# Mutating a nanobody against a Shewanella DUF4406 protein

The target is a DUF4406 domain-containing protein from Shewanella.

Target sequence: MITTYIAGPISGNVEANKQAFFKAAEQLAETGRVVLHSAGLPFGLTEPQYMDICYAMIRACNEIVMLPGWRRSAGATAEYYYAKKIGIKIVFVPTGIDIERGMSLVS

Starting nanobody (numbered sequentially, not by an antibody scheme): QLQLVESGGGLVQAGGSMRLSCAASGSIAGKKMGWHRQAPGKQRELVAAIRGGSTTYDDSVKGRFTISRDNTKNTVYLQMNSLKVEDTAVYYCARRYPSPILTRLYWGQGTQVTVSS

Structure prediction before any mutation:
Amino acid sequence: MITTYIAGPISGNVEANKQAFFKAAEQLAETGRVVLHSAGLPFGLTEPQYMDICYAMIRACNEIVMLPGWRRSAGATAEYYYAKKIGIKIVFVPTGIDIERGMSLVS
Amino acid sequence: QLQLVESGGGLVQAGGSMRLSCAASGSIAGKKMGWHRQAPGKQRELVAAIRGGSTTYDDSVKGRFTISRDNTKNTVYLQMNSLKVEDTAVYYCARRYPSPILTRLYWGQGTQVTVSS
């Protein structure tokens, strides 16, 4: 069973960024993955609370997918290095490529 | 626990028609439901999906297949017309798990569709 955490930017254009998470999650789930991400978490938590929850999600997964623009997000960058340190498989999605196609090209 | 049970598969000649059914043990109202298929030696692929009044189809089946649902019977249908040998596969019913932070699909056992020339 592949369990996948999706990392990427949320701040800035919040609605467009959240839709990128939801779209990626649907496409990954169609391949048989169980997908976790933070875009659906409730509003109003502190940054430490969000990071604690997200790190716990990453530990529950065996794969992390980095959405385009993740380098511009402090949260996604922290999640990348956390996943790298604990040995989670890391996959990068190029800008402008559908996630299923991108997974095939980079895997 | 949600269960999905497919039926209606079998052998059909090319050019023929077949209707698949998927009975769910719980409500399907408002849920994203879909049909996928897996041909021998190939990856499972989306065929059609339905959520509310919105439907989507793989390009290879547009105009030939129709997904529909009956919320009172908790049943999803796939009407398959103008069948081709290439449509031969195991067909799976799927339902999306409804969560804002967890996304997965639940699958039925599959039903075999064989199209002979």
């Amino acid at each position: 069973m592949i369990t996948t955490y999706i990392a990427g930017p949320i701040s800035g254009n919040v609605e467009a960024n959240k839709q990128a998470f939801f779209k990626a999650a649907e496409q990954l789930a169609e391949t048989g993955r169980v997908v976790l991400h933070s875009a659906g978490l409730p509003f109003g938590l502190t940054e430490p609370q969000y990071m604690d929850i997200c790190y716990a999600m990453i530990r529950a997964c065996n794969e992390i997918v980095m959405l385009p623009g993740w380098r511009r997000s402090a949260g996604a960058t922290a999640e990348y290095y956390y996943a790298k340190k604990i040995g989670i498989k890391i996959v990068f999605v190029p800008t402008g490529i559908d996630i299923e196609r991108g997974m095939s090209l980079v895997s | 626990q949600l269960q999905l049970v497919e039926s209606g598969g079998g052998l059909v000649q090319a050019g023929g028609s077949m209707r698949l059914s998927c009975a769910a043990s719980g409500s399907i109202a408002g849920k994203k439901m879909g049909w996928h298929r897996q041909a021998p030696g190939k990856q499972r692929e989306l065929v059609a999906a339905i959520r509310g009044g919105s439907t989507t189809y793989d390009d290879s089946v547009k105009g030939r297949f129709t997904i529909s649902r009956d919320n009172t019977k908790n049943t999803v249908y796939l009407q398959m017309n103008s069948l081709k040998v290439e449509d031969t596969a195991v067909y799976y019913c799927a339902r999306r798990y409804p969560s804002p932070i967890l996304t997965r699909l639940y699958w039925g056992q599959g039903t075999q569709v064989t199209v002979s020339s």

All structures and binding outcomes here are predictions, with no experimental measurements behind them.

## Arg51Asp/Thr103Tyr

Following Arg51Asp/Thr103Tyr, the complex shows impaired predicted binding compared with its parent, the starting nanobody. In the parent, CDR2 residue Arg51 only grazes target Glu26. Thr103, in CDR3, rests against the target helix at Ala25, Glu26 and Ala29, while its backbone hydrogen-bonds to that of target Val35.

The mutant has no reliable pose. Aspartate may repel Glu26, or tyrosine may crowd the helix, but the effects cannot be separated.

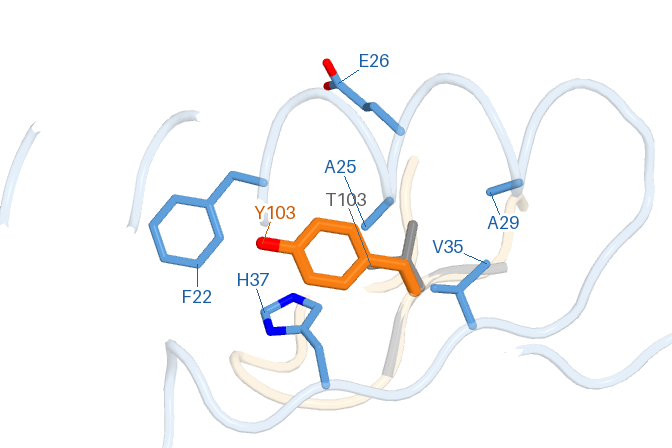
Thr103Tyr, with the old side chain in gray, the new one in orange, and target residues including Ala25, Glu26, Ala29 and Val35 in blue. Each close-up shows one of several predicted models, with close polar atoms joined by dashes; the text follows the consensus of the predictions, so the two can differ.

## Ile101Val/Arg104Tyr

In silico, the Ile101Val/Arg104Tyr mutant's affinity declines relative to the parent. In CDR3, Ile101 pairs its backbone with target His37 and lies against target Gly40 and Leu41, while Arg104 touches target Val34. Valine is a carbon shorter and may fill its site less well, and tyrosine puts a rigid ring in place of a flexible chain. With the mutant's placement uncertain, either could be responsible.

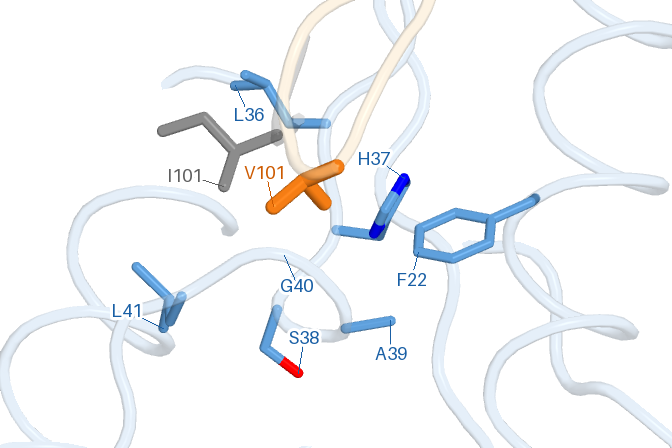
Ile101Val overlaid on the parent's pose, near target Leu36, His37, Gly40 and Leu41.

## Lys32His/Thr103Tyr

What Lys32His/Thr103Tyr does to predicted binding is reduce it. The parent's Lys32, in CDR1, forms a salt bridge with target Glu26, which a shorter, mostly neutral histidine would struggle to keep. No dependable complex emerges. Both mutants carrying Tyr103 have now lost ground, which casts suspicion on the large ring, although neither tests it alone.

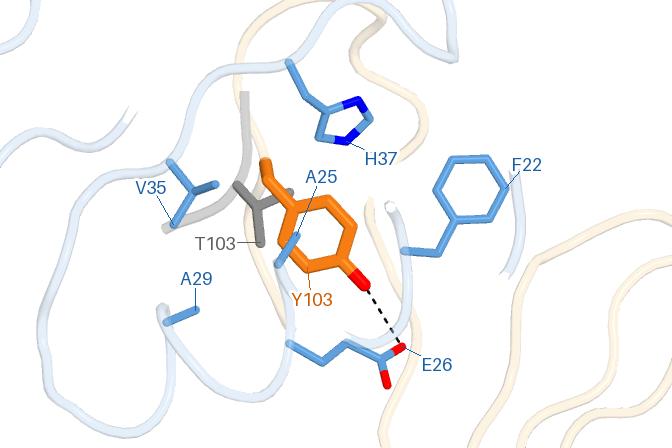
Thr103Tyr beside target Phe22, Ala25, Glu26, Ala29 and Val35.

## Pro100Ile/Leu105His

After Pro100Ile/Leu105His, the complex is expected to bind more weakly. In the parent's CDR3, Pro100 sits against target Gly40 and Leu105 covers target Ala29 and Glu30. The mutant cannot be placed with confidence. Plausibly, branched isoleucine fits poorly against the target loop, or polar histidine covers the helix less well than leucine.

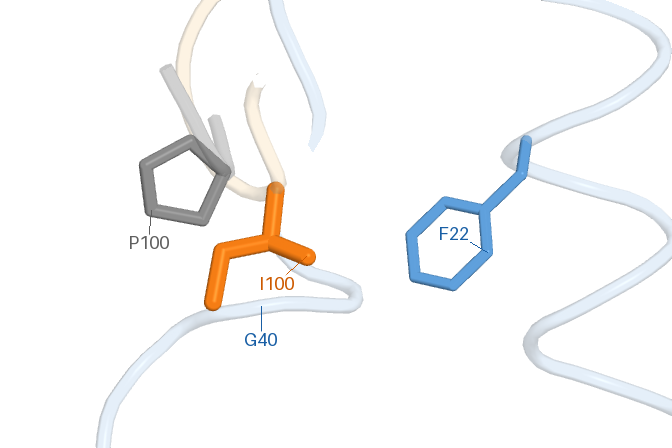
Pro100Ile with target Phe22 and Gly40.

## Leu102Met/Arg104Gly

The computed affinity of Leu102Met/Arg104Gly falls below the parent's. Both CDR3 positions face the target's strand region, with Leu102 on Val34 and Leu36, and Arg104 on Val34. Glycine removes a side chain and loosens the backbone, and methionine is more flexible than leucine. The loop may therefore be harder to order, though there is no trustworthy pose to check this against.

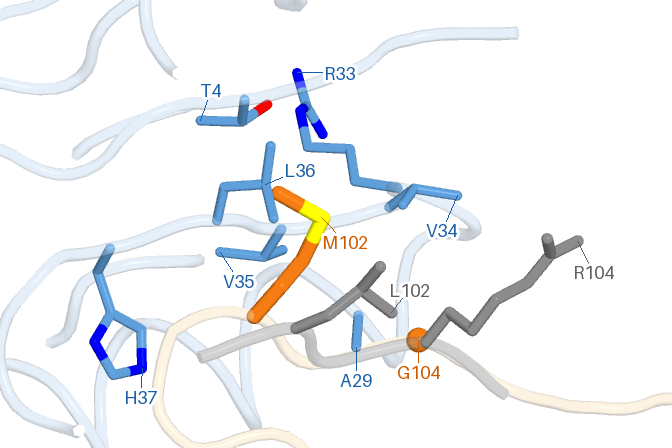
Leu102Met/Arg104Gly superimposed on the parent's pose, near target Val34, Val35 and Leu36.

## Arg96Tyr/Leu105Arg

The predicted effect of Arg96Tyr/Leu105Arg is to reduce binding. The parent's Arg96, in CDR3, leans on target Glu26 and forms a salt bridge with it, while Leu105 provides nonpolar cover for target Ala29 and Glu30. Tyrosine gives up the charge at 96, and arginine may be a poor substitute for leucine's packing. The new contacts are unresolved, so the cause remains open.

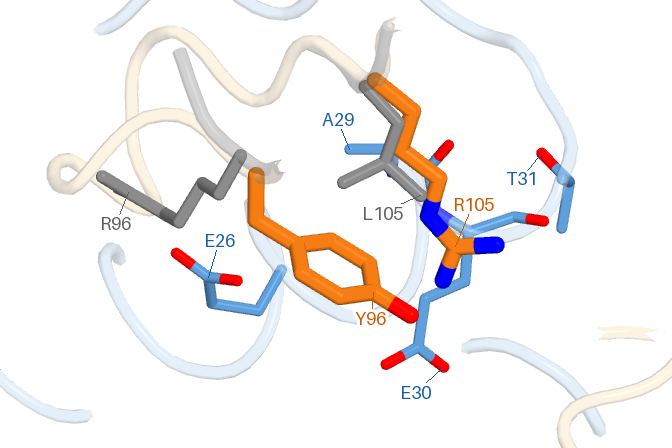
Arg96Tyr/Leu105Arg overlaid on the parent's pose, beside target Glu26, Ala29 and Glu30.

## Pro98Thr/Pro100Ala/Thr103Ile

Following Pro98Thr/Pro100Ala/Thr103Ile, modelled binding is impaired. The parent's Pro98 makes no lasting target contact, whereas Pro100 meets target Gly40 and Thr103 meets the helix. Replacing two prolines at once could make CDR3 too flexible. That is only an inference, since the mutant has no settled pose and no mutation is tested alone.

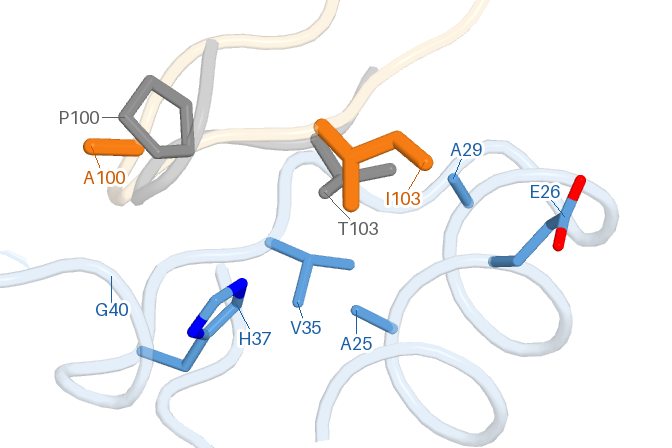
Thr103Ile and Pro100Ala with target Ala25, Glu26, Ala29 and Gly40.

## Ser54Thr/Arg96Met

In silico, Ser54Thr/Arg96Met improves affinity, and this mutant becomes the parent. Position 54, in CDR2, has no steady target contact before or after. Met96 gives up arginine's salt bridge but lies along more of the target helix, touching Ala29 and Glu30 as well as Glu26. Its flexible, nonpolar chain plausibly suits alanine and the carbon stems of the glutamates.

Other binder residues take up the charge pairing: Arg51 now bridges to target Glu26, and Lys32 gains a bridge to target Glu30. Pro100 adds a backbone hydrogen bond with target Gly40. In exchange, binder Ile101, Leu102 and Thr103 lose their packing against target Gly40, Val34 and Ala29, respectively. The contacts change around position 96, but the gain belongs to the pair of mutations.

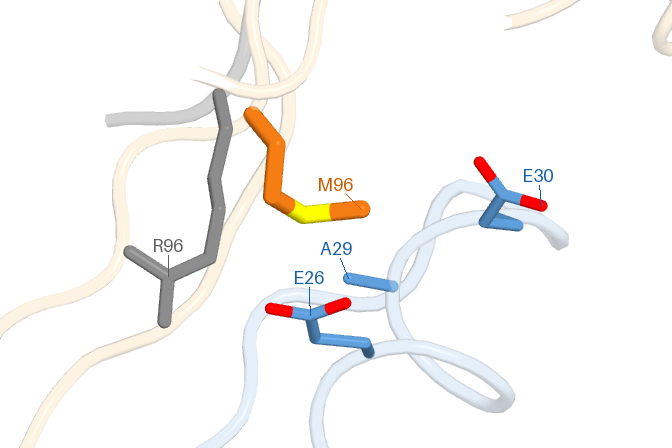
Arg96Met against target Glu26, Ala29 and Glu30.

## Pro100Arg/Arg104Trp

What Pro100Arg/Arg104Trp does to predicted binding, relative to the new parent, is reduce it sharply. Pro100 both touches and hydrogen-bonds to target Gly40, and Arg104 rests on target Val34. A long, charged arginine could disturb the close approach to Gly40, and tryptophan may be too bulky beside Val34. No convincing pose is available to distinguish these ideas.

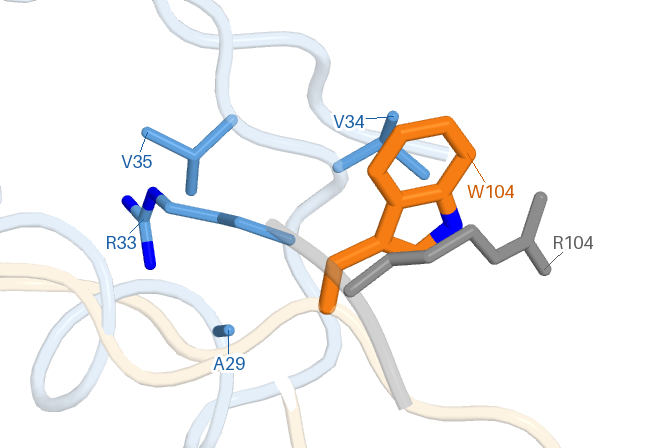
Arg104Trp placed on the parent's pose, near target Arg33, Val34 and Val35.

## Arg51Pro/Met96Val/Pro100Glu

With Arg51Pro/Met96Val/Pro100Glu, the complex shows severely impaired predicted binding. Its geometry is uncertain, but each mutation has a plausible cost. Proline cannot keep Arg51's salt bridge to target Glu26, valine lacks methionine's reach along the helix, and glutamate brings a charge to the contact with target Gly40.

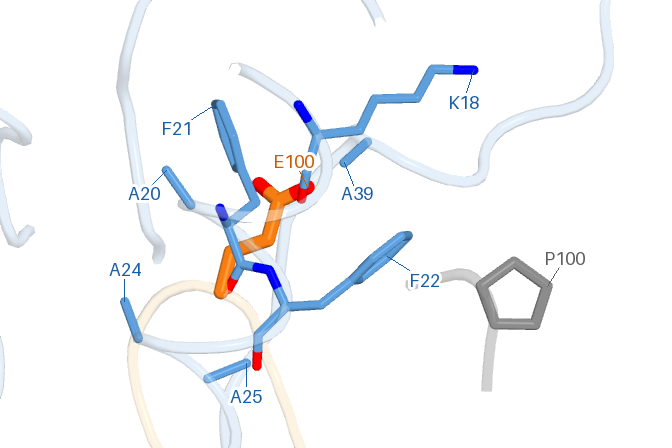
Pro100Glu in an overlay on the parent's pose, with target Phe21, Phe22, Ala25 and Ala39 among the residues drawn.

## Pro100Ser/Leu102Lys

The computed affinity of Pro100Ser/Leu102Lys drops far below the parent's. Pro100 lies on target Gly40 and Leu102 on target Leu36, whereas the mutant finds no well-defined position. Holding lysine's charge against a hydrophobic strand could be costly, and serine may be a poorer packing partner for Gly40.

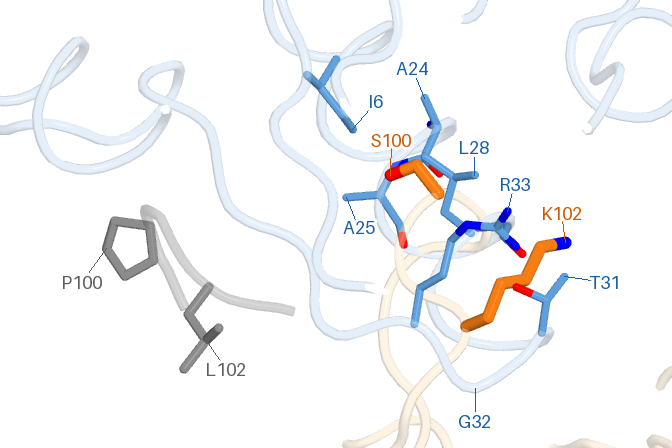
Pro100Ser/Leu102Lys overlaid on the parent's pose, with target residues including Ala24, Gln27, Leu28 and Thr31.

## Arg51Leu/Met96Tyr

The expected effect of Arg51Leu/Met96Tyr is a large reduction in binding. Leucine cannot reproduce Arg51's salt bridge with target Glu26, and tyrosine puts a ring where Met96 follows target Glu26, Ala29 and Glu30. Losing the positive charge is a reasonable explanation, but without a reliable pose the ring's contribution is unknown.

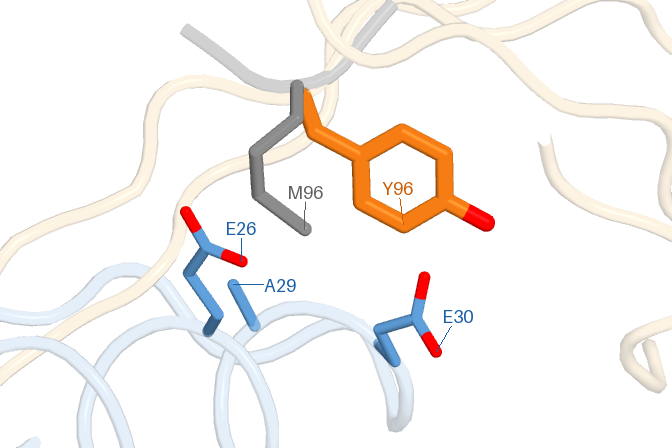
Met96Tyr superimposed on the parent's pose, beside target Glu26, Ala29 and Glu30.

## Met96Tyr/Pro100Ala/Leu102Ser

Following Met96Tyr/Pro100Ala/Leu102Ser, the complex shows improved predicted binding, and all three mutations carry forward. Tyr96 loses the contact with target Ala29 but stays against Glu26 and Glu30 and adds a hydrogen bond to Glu30. Ala100 preserves proline's packing and backbone bond with target Gly40. Ser102 trades packing on target Leu36 for a hydrogen bond to the backbone of target Val35.

Binder Ile101 now covers target Leu36, and the binder's framework His36 meets target Glu30. Thr103 loses its backbone bond to target Val35, and Arg104 leaves target Val34.

Tyr96 and Ala100 both appeared in losing mutants, so context seems to matter. Here Tyr96 has both Arg51 and Leu105 alongside it, and Ala100 has Pro98.

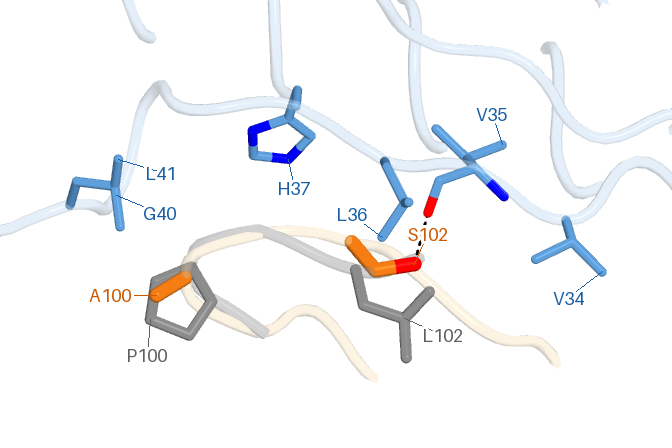
Pro100Ala and Leu102Ser with target Val35, Leu36, His37 and Gly40.

## Tyr97Asp/Thr103Ile

In silico, the Tyr97Asp/Thr103Ile mutant's affinity improves greatly, making it the new parent. CDR3 position 97 has no steady target contact in either form. Ile103 touches target Ala25 and Glu26 just as threonine does, and binder Lys32 loses its salt bridge to target Glu30.

These contacts do not explain so large a gain. Isoleucine keeps threonine's branched shape and may bury more nonpolar surface against the helix, while Asp97 might affect the loop's conformation. Ile103 also appeared in an earlier losing combination, so it cannot take the credit alone.

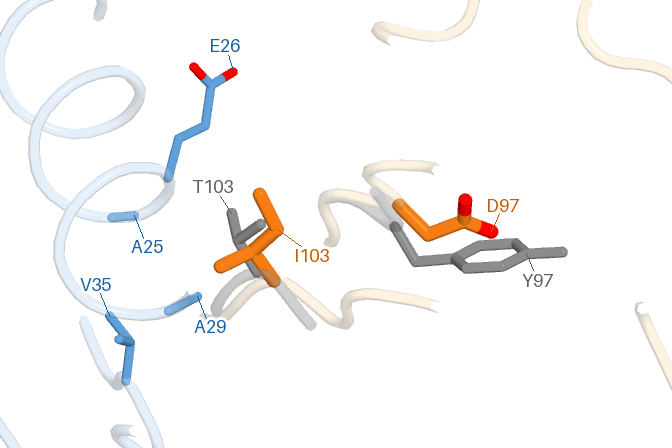
Tyr97Asp/Thr103Ile with target Ala25, Glu26, Ala29 and Val35.

## Ser102Thr/Ile103Lys

What Ser102Thr/Ile103Lys does to modelled binding is reduce it steeply. In the parent, Ser102 hydrogen-bonds to the backbone of target Val35 and Ile103 lies against target Ala25 and Glu26. Lysine might seem a natural partner for Glu26, yet the mutant has no credible pose. This site may prefer compact nonpolar packing, or threonine's extra methyl group may hinder the bond at 102.

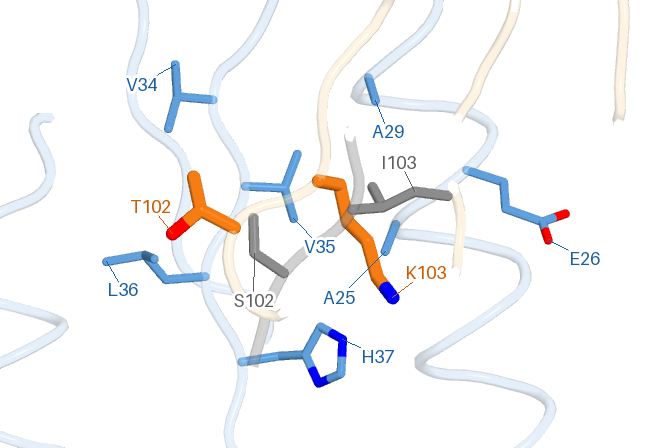
Ser102Thr/Ile103Lys near target Ala25, Glu26, Val35 and Leu36.

## Arg51Gln/Ile101Thr

After Arg51Gln/Ile101Thr, predicted binding is impaired, and the parent stands. Gln51 loses the salt bridge to target Glu26 and makes no steady contact in its place. Thr101 keeps the backbone bond with target His37 and the packing on target Leu41 and Met57, but no longer covers target Leu36. Both the lost charge pair and the smaller hydrophobic contact may contribute.

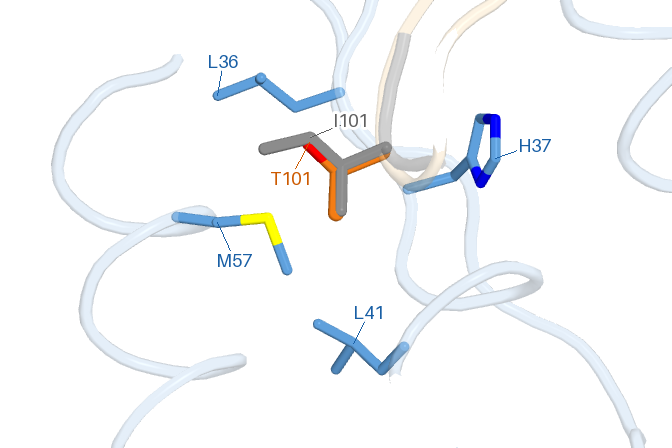
Ile101Thr with target Leu36, His37, Leu41 and Met57.

## The resulting design and what the target favors

The best design carries Ser54Thr/Arg96Tyr/Tyr97Asp/Pro100Ala/Leu102Ser/Thr103Ile. It is predicted to bind far better than the starting nanobody, with a confidently modelled interface.

Final sequence: QLQLVESGGGLVQAGGSMRLSCAASGSIAGKKMGWHRQAPGKQRELVAAIRGGTTTYDDSVKGRFTISRDNTKNTVYLQMNSLKVEDTAVYYCARYDPSAISIRLYWGQGTQVTVSS

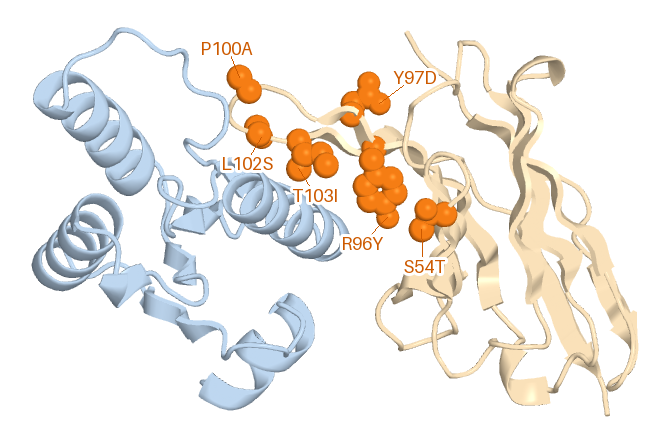
The whole final complex, with the target in pale blue, the binder in pale orange, and side chains that differ from the start as orange spheres.

At the target's acidic helix, the predictions favor positive charges from CDR1 and CDR2 together with uncharged packing from CDR3. Binder Lys32 and Arg51 pair with target Glu26. Tyr96 lies across Glu26 and Glu30 and hydrogen-bonds to the latter, which framework His36 also touches. Aliphatic Ile103 covers target Ala25 and Glu26, and Leu105 covers Ala29 and Glu30.

Along the target's strand and adjoining loop, they favor a CDR3 that hydrogen-bonds to the backbone. That means a small residue at 100 against target Gly40 and a small polar one at 102 for target Val35. Between them, a full-sized hydrophobic Ile101 bonds to target His37 and packs against Leu36, Leu41 and Met57.

The predictions disfavor combinations that remove binder Lys32, Arg51 or Leu105, shrink Ile101, put bulky or charged residues at 100, put lysine at 102, or put tyrosine or lysine at 103. Mutants with glycine or an aromatic at 104 also lose ground. Every mutant combines several mutations, so these preferences are inferred from combinations and may shift with the neighboring residues.